Biochemist: The target is a MoaD/ThiS family protein from Ignisphaera: MKIRLIGFSGQKYSLDIEHIESETIRDIVTRVKKVLNLSFDDDEIMVVCNDKQLYLDDPIPSGCNEIELYPLAHGG

The starting nanobody, numbered sequentially along its chain, is: QVQLQESGGGLVQPGGSLRLSCAASGTILSDDVLGWYRQAPGKERELVASIDVEGTQVYAESVEGRFTISRDNVKNTLYLQMNSLKPEDTAMYYCRDLDDGSWGQGTQVTVSS

This is the structural model for those sequences.
């Protein structure tokens, strides 16, 4: 499964990970934050697969082969 | 005291290859998240690739498919294999231990015809 980060520090990053069937979106995001040395809160990102927003406690949907992460601006 | 020393940089033609090495002392690289950064003239340092303790690799999309990060835990050394080099890859390349924030001194890579 491929993870793409779009707009973090103005860059695009990509990684391939082996998906463990019991992992949630939160588990994936936690690994991504560590390997990229990023710190953001759960409400500072949007997670997308197949044009559908996913939430951190969701399981990874079947047919989701690429997950995109986008940063969200903090609301004022 | 952690010390990181890069080597393997140089001048190469477009389409060429280089392999960068980062030797470490004062730390055990197998326990840490490691990365290669680069800084082109007049630009900020940017992460090029990183590798975690489980071997998960991350790449900037501008280098994906051309660069490969790897680690030799026996030699306590981090590598960056750079293939299909382009002029836009010209930069000073730095090794970093992302867990403690240590930087190497850098090695220059210049891609020019």
């Amino acid at each position: 499964m491929k993870i793409r980060l779009i707009g973090f520090s103005g860059q695009k990053y990509s990684l391939d990970i082996e998906h463990i069937e019991s992992e949630t979106i939160r588990d994936i995001v936690t690994r991504v934050k560590k390997v990229l040395n990023l710190s953001f809160d759960d409400d500072e990102i949007m997670v997308v697969c197949n044009d559908k927003q996913l939430y951190l406690d969701d399981p990874i949907p079947s047919g989701c082969n690429e997950i995109e992460l986008y940063p969200l601006a903090h609301g004022g | 005291q952690v010390q990181l020393q890069e080597s393997g940089g140089g001048l190469v033609q477009p389409g060429g290859s280089l392999r960068l090495s980062c030797a470490a002392s004062g730390t055990i690289l197998s326990d840490d998240v490691l990365g290669w950064y680069r800084q082109a003239p007049g630009k900020e340092r940017e992460l090029v690739a990183s590798i975690d303790v489980e071997g998960t690799q991350v790449y900037a999309e501008s280098v994906e498919g051309r660069f490969t990060i790897s680690r030799d835990n026996v030699k306590n050394t981090l590598y960056l294999q750079m293939n299909s080099l382009k002029p836009e890859d010209t930069a000073m390349y730095y090794c970093r231990d992302l867990d403690d924030g240590s930087w190497g001194q850098g090695t220059q890579v210049t891609v020019s015809s």

Where do they meet?

Structural biologist: Along the target's strand from Gln11 to Ile17, nearby Lys2 and Arg4, and a helix bearing Arg31, Lys34, Val35 and Leu36, followed by Asn37. The nanobody's CDR2 and framework provide most contacts. All structures and outcomes here are computed predictions, unverified by measurement.

Biochemist: What do Val53Ser in the nanobody's CDR2 and Leu98Phe in CDR3 do?

Structural biologist: Predicted binding is stronger, and this candidate becomes the baseline. Position 53 has no steady contact either way, while Phe98 rests against the target's Asn37, as leucine did. A flat ring may cover that amide better, though either substitution could be responsible. The nanobody's Asp52 loses its packing on target Val35.

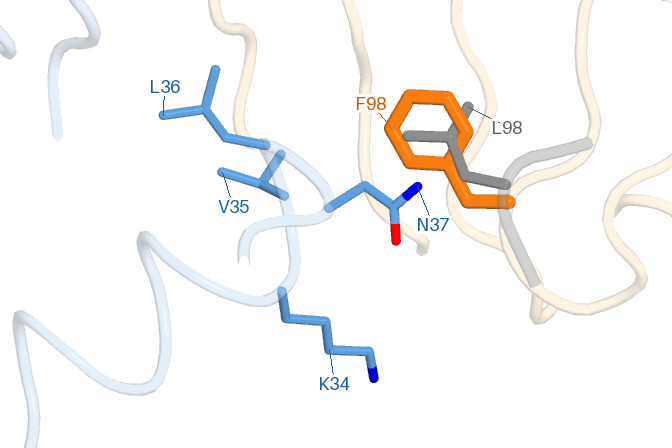
Leu98Phe near Lys34 to Asn37, with the old side chain gray, the new one orange and target residues blue. Each close-up shows one of several predicted models, with close polar atoms joined by dashes; the text goes by what most predictions agree on, which may be fewer bonds.

Biochemist: How about Ile51Phe in CDR2 with Phe98Leu?

Structural biologist: Binding is predicted to be much weaker. Ile51 only grazed the target's Val35, and Phe98 lay against Asn37. The candidate has no reliable placement, so contacts cannot explain the loss.

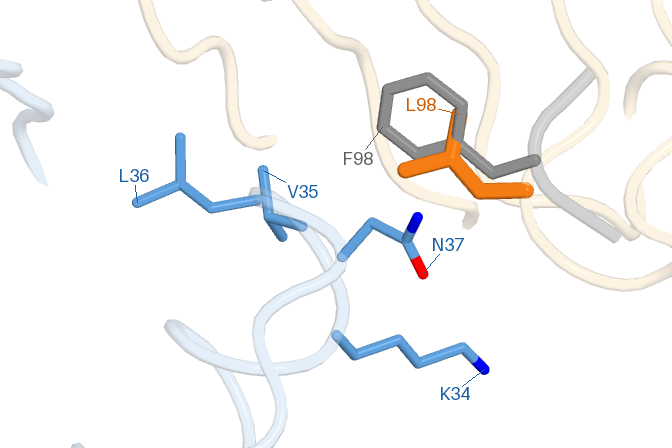
Phe98Leu beside the target's Lys34 to Asn37.

Biochemist: And Ile51Val with Tyr59Leu, both in CDR2?

Structural biologist: Predicted binding is essentially unchanged, so the baseline stays. Val51 loses a marginal touch on target Val35. Leu59 keeps the backbone hydrogen bond to target Ser14, which needs no aromatic ring.

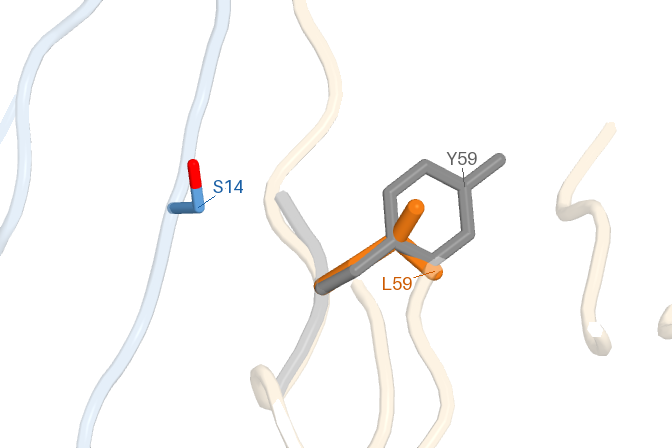
Tyr59Leu beside the target's Ser14.

Biochemist: What about Asp52Trp and Gln57Val in CDR2?

Structural biologist: They make predicted binding far weaker. Asp52 lay at the edge of target Val35, and Gln57 brushed Ser14 to Asp16. Tryptophan may be too bulky here, but with no dependable pose that is conjecture.

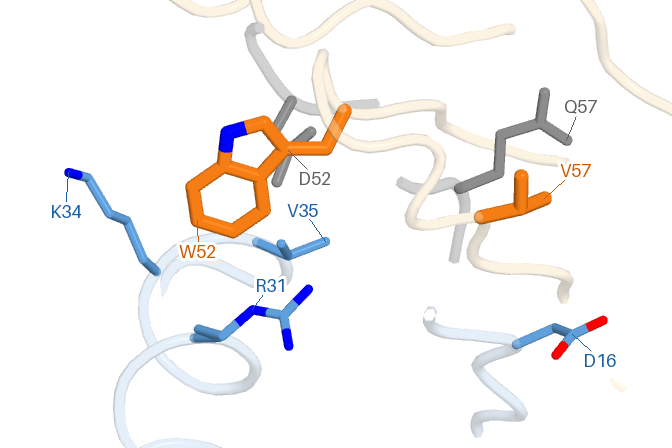
Asp52Trp and Gln57Val with the target's Asp16, Arg31, Lys34 and Val35.

Biochemist: Suppose we take Val33Thr in CDR1 and Val58Ala in CDR2?

Structural biologist: Stronger binding is predicted, and both enter the baseline. Thr33 keeps the target's Val35 but lets go of Lys34. Val58 pressed on Tyr13, Leu15, Val35 and Leu36, whereas alanine packs only on Leu36. A smaller side chain may let the nanobody settle more comfortably against that hydrophobic patch.

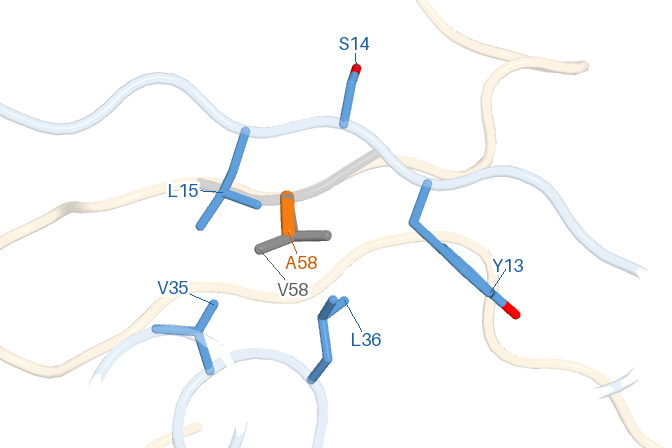
Val58Ala among the target's Tyr13, Leu15, Val35 and Leu36.

Biochemist: What happens with Ala58Val and Phe98Tyr?

Structural biologist: Modelled binding becomes much weaker. Val58 regains its old contacts, but the nanobody's Leu47 comes off target Leu36, possibly through crowding. Tyr98 still meets Asn37, although its added hydroxyl could also carry a cost.

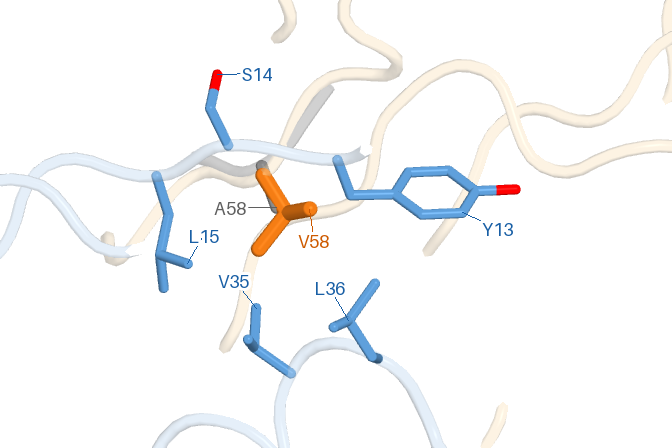
Ala58Val among the target's Tyr13, Leu15, Val35 and Leu36.

Biochemist: And Asp52Tyr with Ala58Leu?

Structural biologist: Expected binding is far weaker, and no convincing complex emerges. In the baseline, Asp52 lies against target Val35 and Ala58 against Leu36. Enlarging both might overfill that space, but there are no new contacts to judge by.

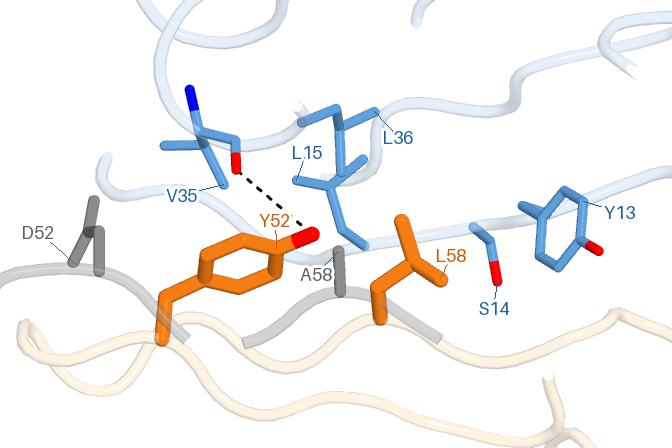
Ala58Leu and Asp52Tyr near the target's Tyr13, Leu15, Val35 and Leu36.

Biochemist: How do Thr33Ser and Tyr59Arg fare?

Structural biologist: The prediction is stronger binding, making this the baseline. Ser33 leaves target Val35 and only skims Lys34. Arg59 retains the backbone pairing with Ser14, adds a hydrogen bond to that backbone and forms a salt bridge with Asp16. A long, positive side chain reaching an acidic neighbor plausibly explains the gain, though serine may contribute.

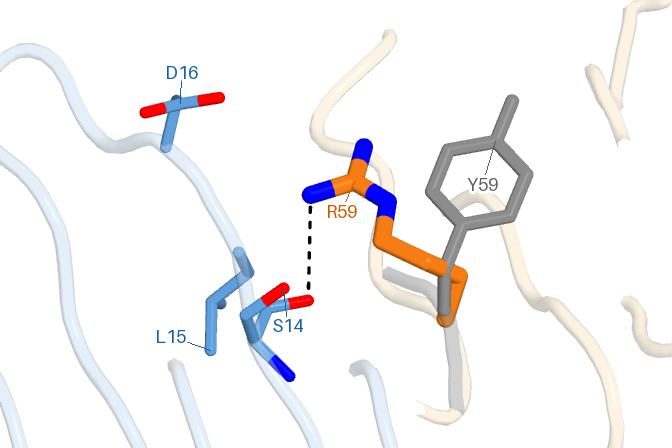
Tyr59Arg alongside the target's Ser14, Leu15 and Asp16.

Biochemist: What comes of Asp52Trp with Arg59His?

Structural biologist: Much weaker predicted binding. Histidine is shorter and mostly neutral, an unlikely replacement in the salt bridge to target Asp16, and tryptophan adds bulk beside Val35. The pose is too uncertain to test either explanation.

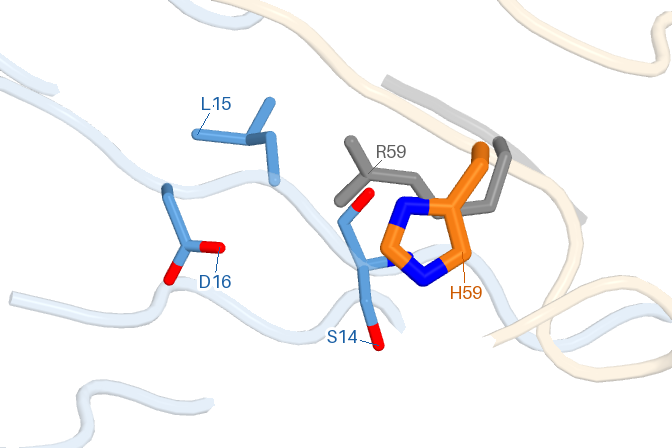
Arg59His alongside the target's Ser14, Leu15 and Asp16.

Biochemist: And Arg59Gln with Phe98Val?

Structural biologist: Computed binding is far weaker. Gln59 hydrogen-bonds to target Ser14 but cannot keep the Asp16 salt bridge, and Val98 offers Asn37 a smaller surface. The nanobody's Thr56 gains packing on Val35 and its Ala58 on Leu15, but its Leu47 loses the backbone hydrogen bond to Tyr13.

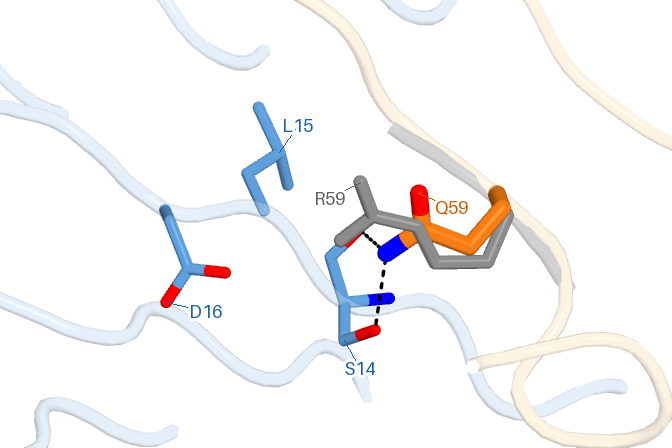
Arg59Gln alongside the target's Ser14, Leu15 and Asp16.

Biochemist: What about Gln57Pro with Phe98Tyr?

Structural biologist: This pair is predicted to bind much more weakly. Gln57 made only glancing contact with target Ser14 to Asp16, but proline could distort the backbone there. Tyrosine adds a hydroxyl to the ring that met Asn37. Lacking a trustworthy pose, neither can be singled out.

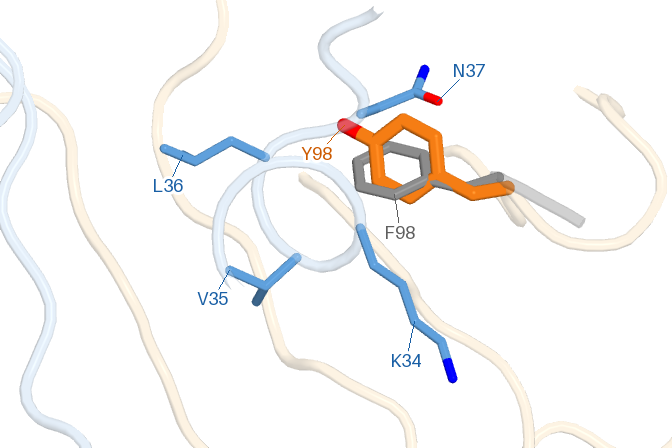
Phe98Tyr near the target's Lys34 to Asn37, with the candidate laid onto the baseline's pose.

Biochemist: How about Thr56Met and Ala58Tyr in CDR2?

Structural biologist: Predicted binding turns far weaker. Met56 packs into target residues including Ile3, Leu15, Ile17 and Val32, where threonine was peripheral. Tyr58 gains Tyr13 and Leu15 but leaves Val35. The nanobody shifts, its Asp52 gaining a salt bridge to Arg31 while its Glu46 and Leu47 lose their hold on Gln11 and Tyr13. The added packing seems to displace framework contacts.

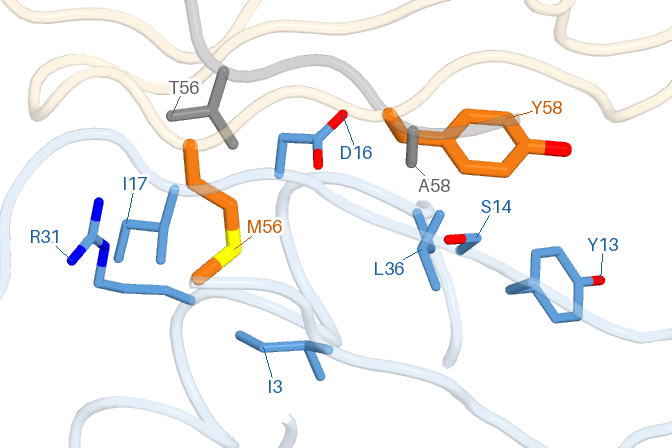
Thr56Met and Ala58Tyr with the target's Ile3, Tyr13, Ile17, Arg31 and Leu36.

Biochemist: And Ser33Asp with Ile51Arg?

Structural biologist: Modelled binding holds about level, and neither is carried forward. Asp33 forms a salt bridge with target Lys34, which the nanobody's Ser53 now also hydrogen-bonds. Arg51 just brushes Val35, as isoleucine did. Exposed charge pairs often gain little over contact with water, which may apply here.

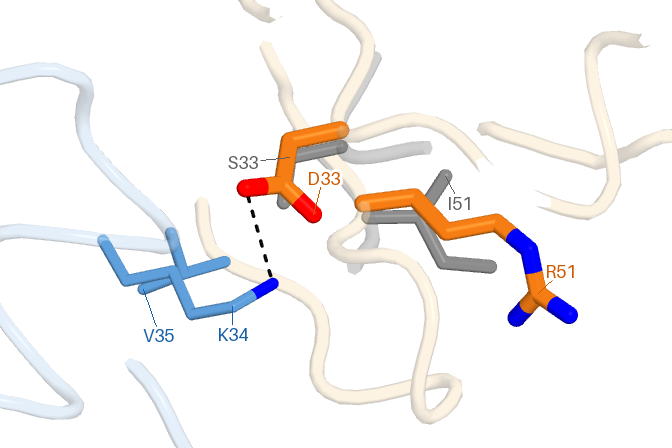
Ser33Asp and Ile51Arg near the target's Lys34 and Val35.

Biochemist: What do Arg59Gln and Phe98Ile give?

Structural biologist: Far weaker binding, by prediction. Glutamine bonds to target Ser14 but forfeits the Asp16 salt bridge. Ile98 still meets Asn37, and the nanobody's Ala58 picks up Leu15. Losing the charge, the ring or both could account for it.

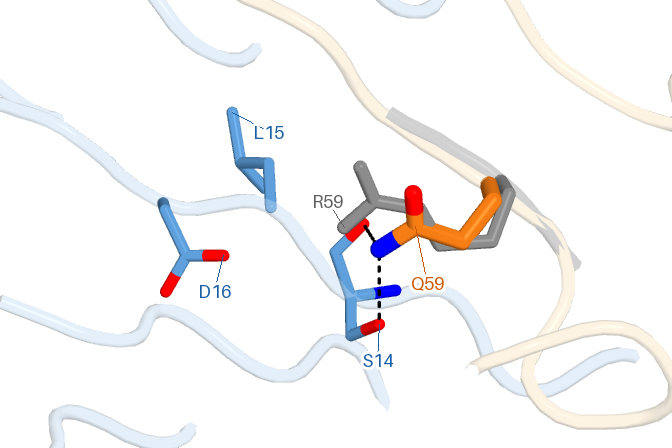
Arg59Gln beside the target's Ser14 to Asp16.

Biochemist: And Ala58Thr with Arg59Gln?

Structural biologist: Even with Phe98 retained, predicted binding is much weaker. Thr58 adds target Leu15 to its contacts but brings a branched, polar group into a hydrophobic patch. Gln59 keeps only the backbone pairing with Ser14.

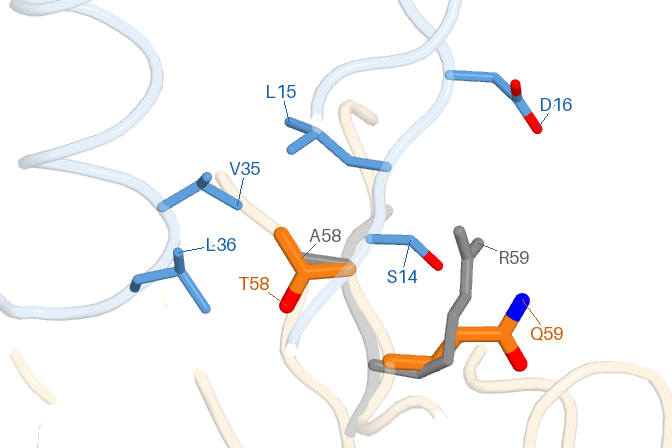
Ala58Thr and Arg59Gln with the target's Ser14 to Asp16, Val35 and Leu36.

Biochemist: What about Ser33Val and Arg59Tyr?

Structural biologist: Restoring these starting residues makes predicted binding weaker. Val33 packs on target Lys34 and Val35 again, while the nanobody's Ala58 slips off Val35. Tyr59 keeps only the Ser14 backbone pairing, so the recovered packing apparently cannot replace arginine's polar contacts.

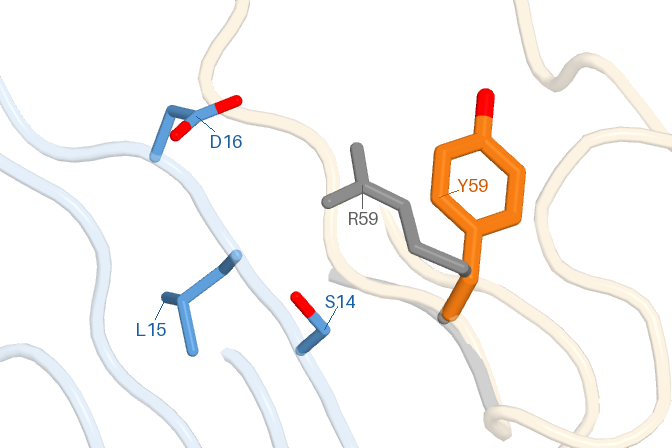
Arg59Tyr beside the target's Ser14 to Asp16.

Biochemist: How do Thr56Ser and Arg59Asn compare?

Structural biologist: Weaker binding is expected. Ser56 gives up light touches on target Leu15 and Ile17. Short, neutral Asn59 retains the Ser14 backbone pairing but loses the additional hydrogen bond and the Asp16 salt bridge, which seems the likelier cost.

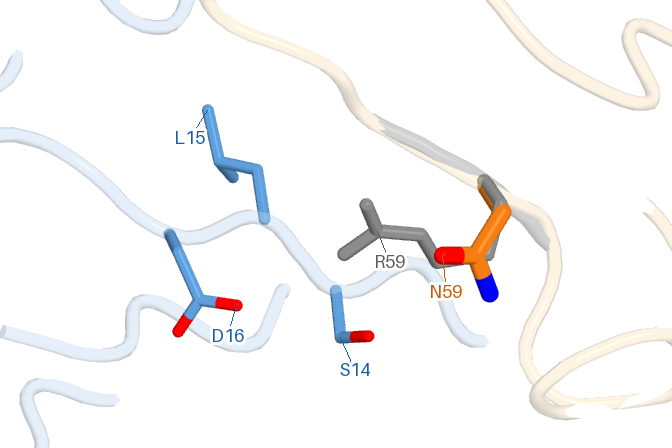
Arg59Asn beside the target's Ser14 to Asp16.

Biochemist: And Ala58Trp with Arg96Leu in CDR3?

Structural biologist: Computed binding comes out far weaker. Position 96 hardly reaches target Asn37 either way. Trp58 trades Val35 for Tyr13 and hydrogen-bonds to the Ser14 backbone. The nanobody's Tyr37 gains a bond to Asn37, but its Leu47 moves from Tyr13 to Gln11, and its Glu46 loses Gln11. The large ring probably forces this rearrangement.

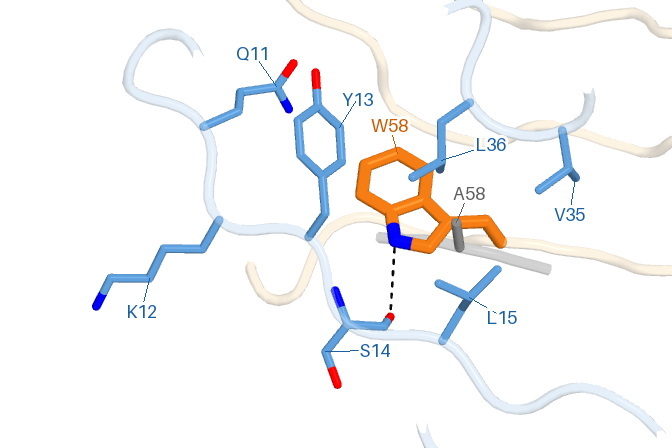
Ala58Trp with the target's Gln11 to Leu15, Val35 and Leu36.

Biochemist: What about Thr56Asp and Ala58Ile?

Structural biologist: The model predicts much weaker binding. Asp56 gains a salt bridge to target Arg31, and Ile58 spreads onto Tyr13, Ser14 and Leu15. These added contacts do not explain the loss, though crowding at 58 would fit the earlier candidates.

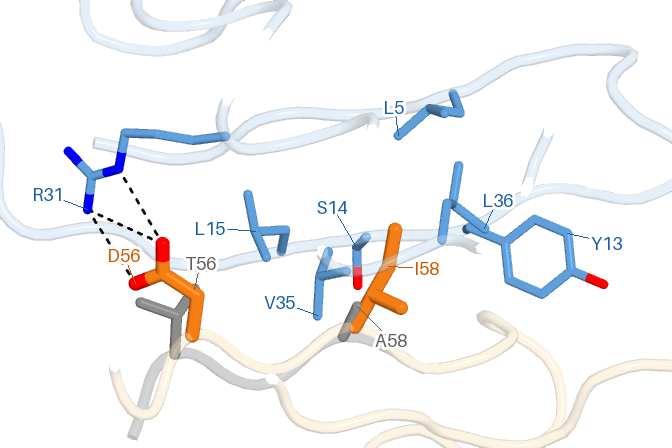
Ala58Ile and Thr56Asp with the target's Tyr13, Leu15, Arg31, Val35 and Leu36.

Biochemist: Which design comes out best overall?

Structural biologist: The baseline carrying Val33Ser, Val53Ser, Val58Ala, Tyr59Arg and Leu98Phe. Its interface is confidently modelled, and predicted binding is far stronger than at the start.

Its sequence is: QVQLQESGGGLVQPGGSLRLSCAASGTILSDDSLGWYRQAPGKERELVASIDSEGTQARAESVEGRFTISRDNVKNTLYLQMNSLKPEDTAMYYCRDFDDGSWGQGTQVTVSS

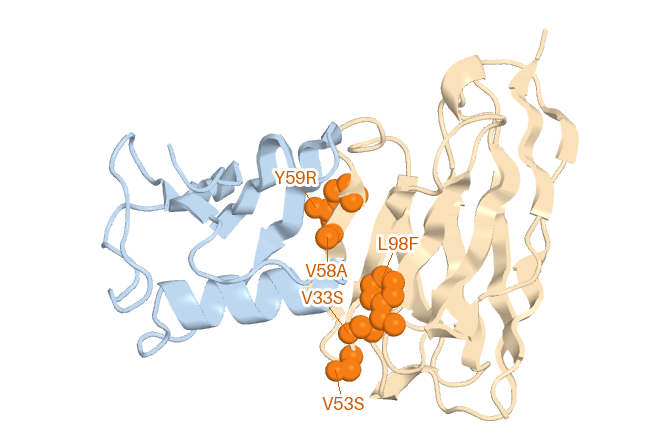
The final complex, with the target pale blue, the nanobody pale orange and side chains differing from the start as orange spheres.

Biochemist: So what does this target want from a binder?

Structural biologist: The predictions favor backbone hydrogen bonds along its strand, from the nanobody's Leu47 to Tyr13, Arg59 to Ser14 and Glu61 to Lys12. Around these, the nanobody's Glu46 bonds to Gln11, its Glu61 and Glu64 pair with Arg4 and Lys2, and its Ser50 bonds to the Val35 backbone.

They also favor tiny alanine at 58 against target Val35 and Leu36, arginine at 59 reaching Asp16, and phenylalanine at 98 against Asn37. Small polar residues suffice at 33 and 53. They disfavor enlarging 58, aromatic residues at 52, losing the charge at 59, and extra packing that pulls Leu47 off the target's Tyr13. Since substitutions always come in pairs here, each individual preference remains an inference.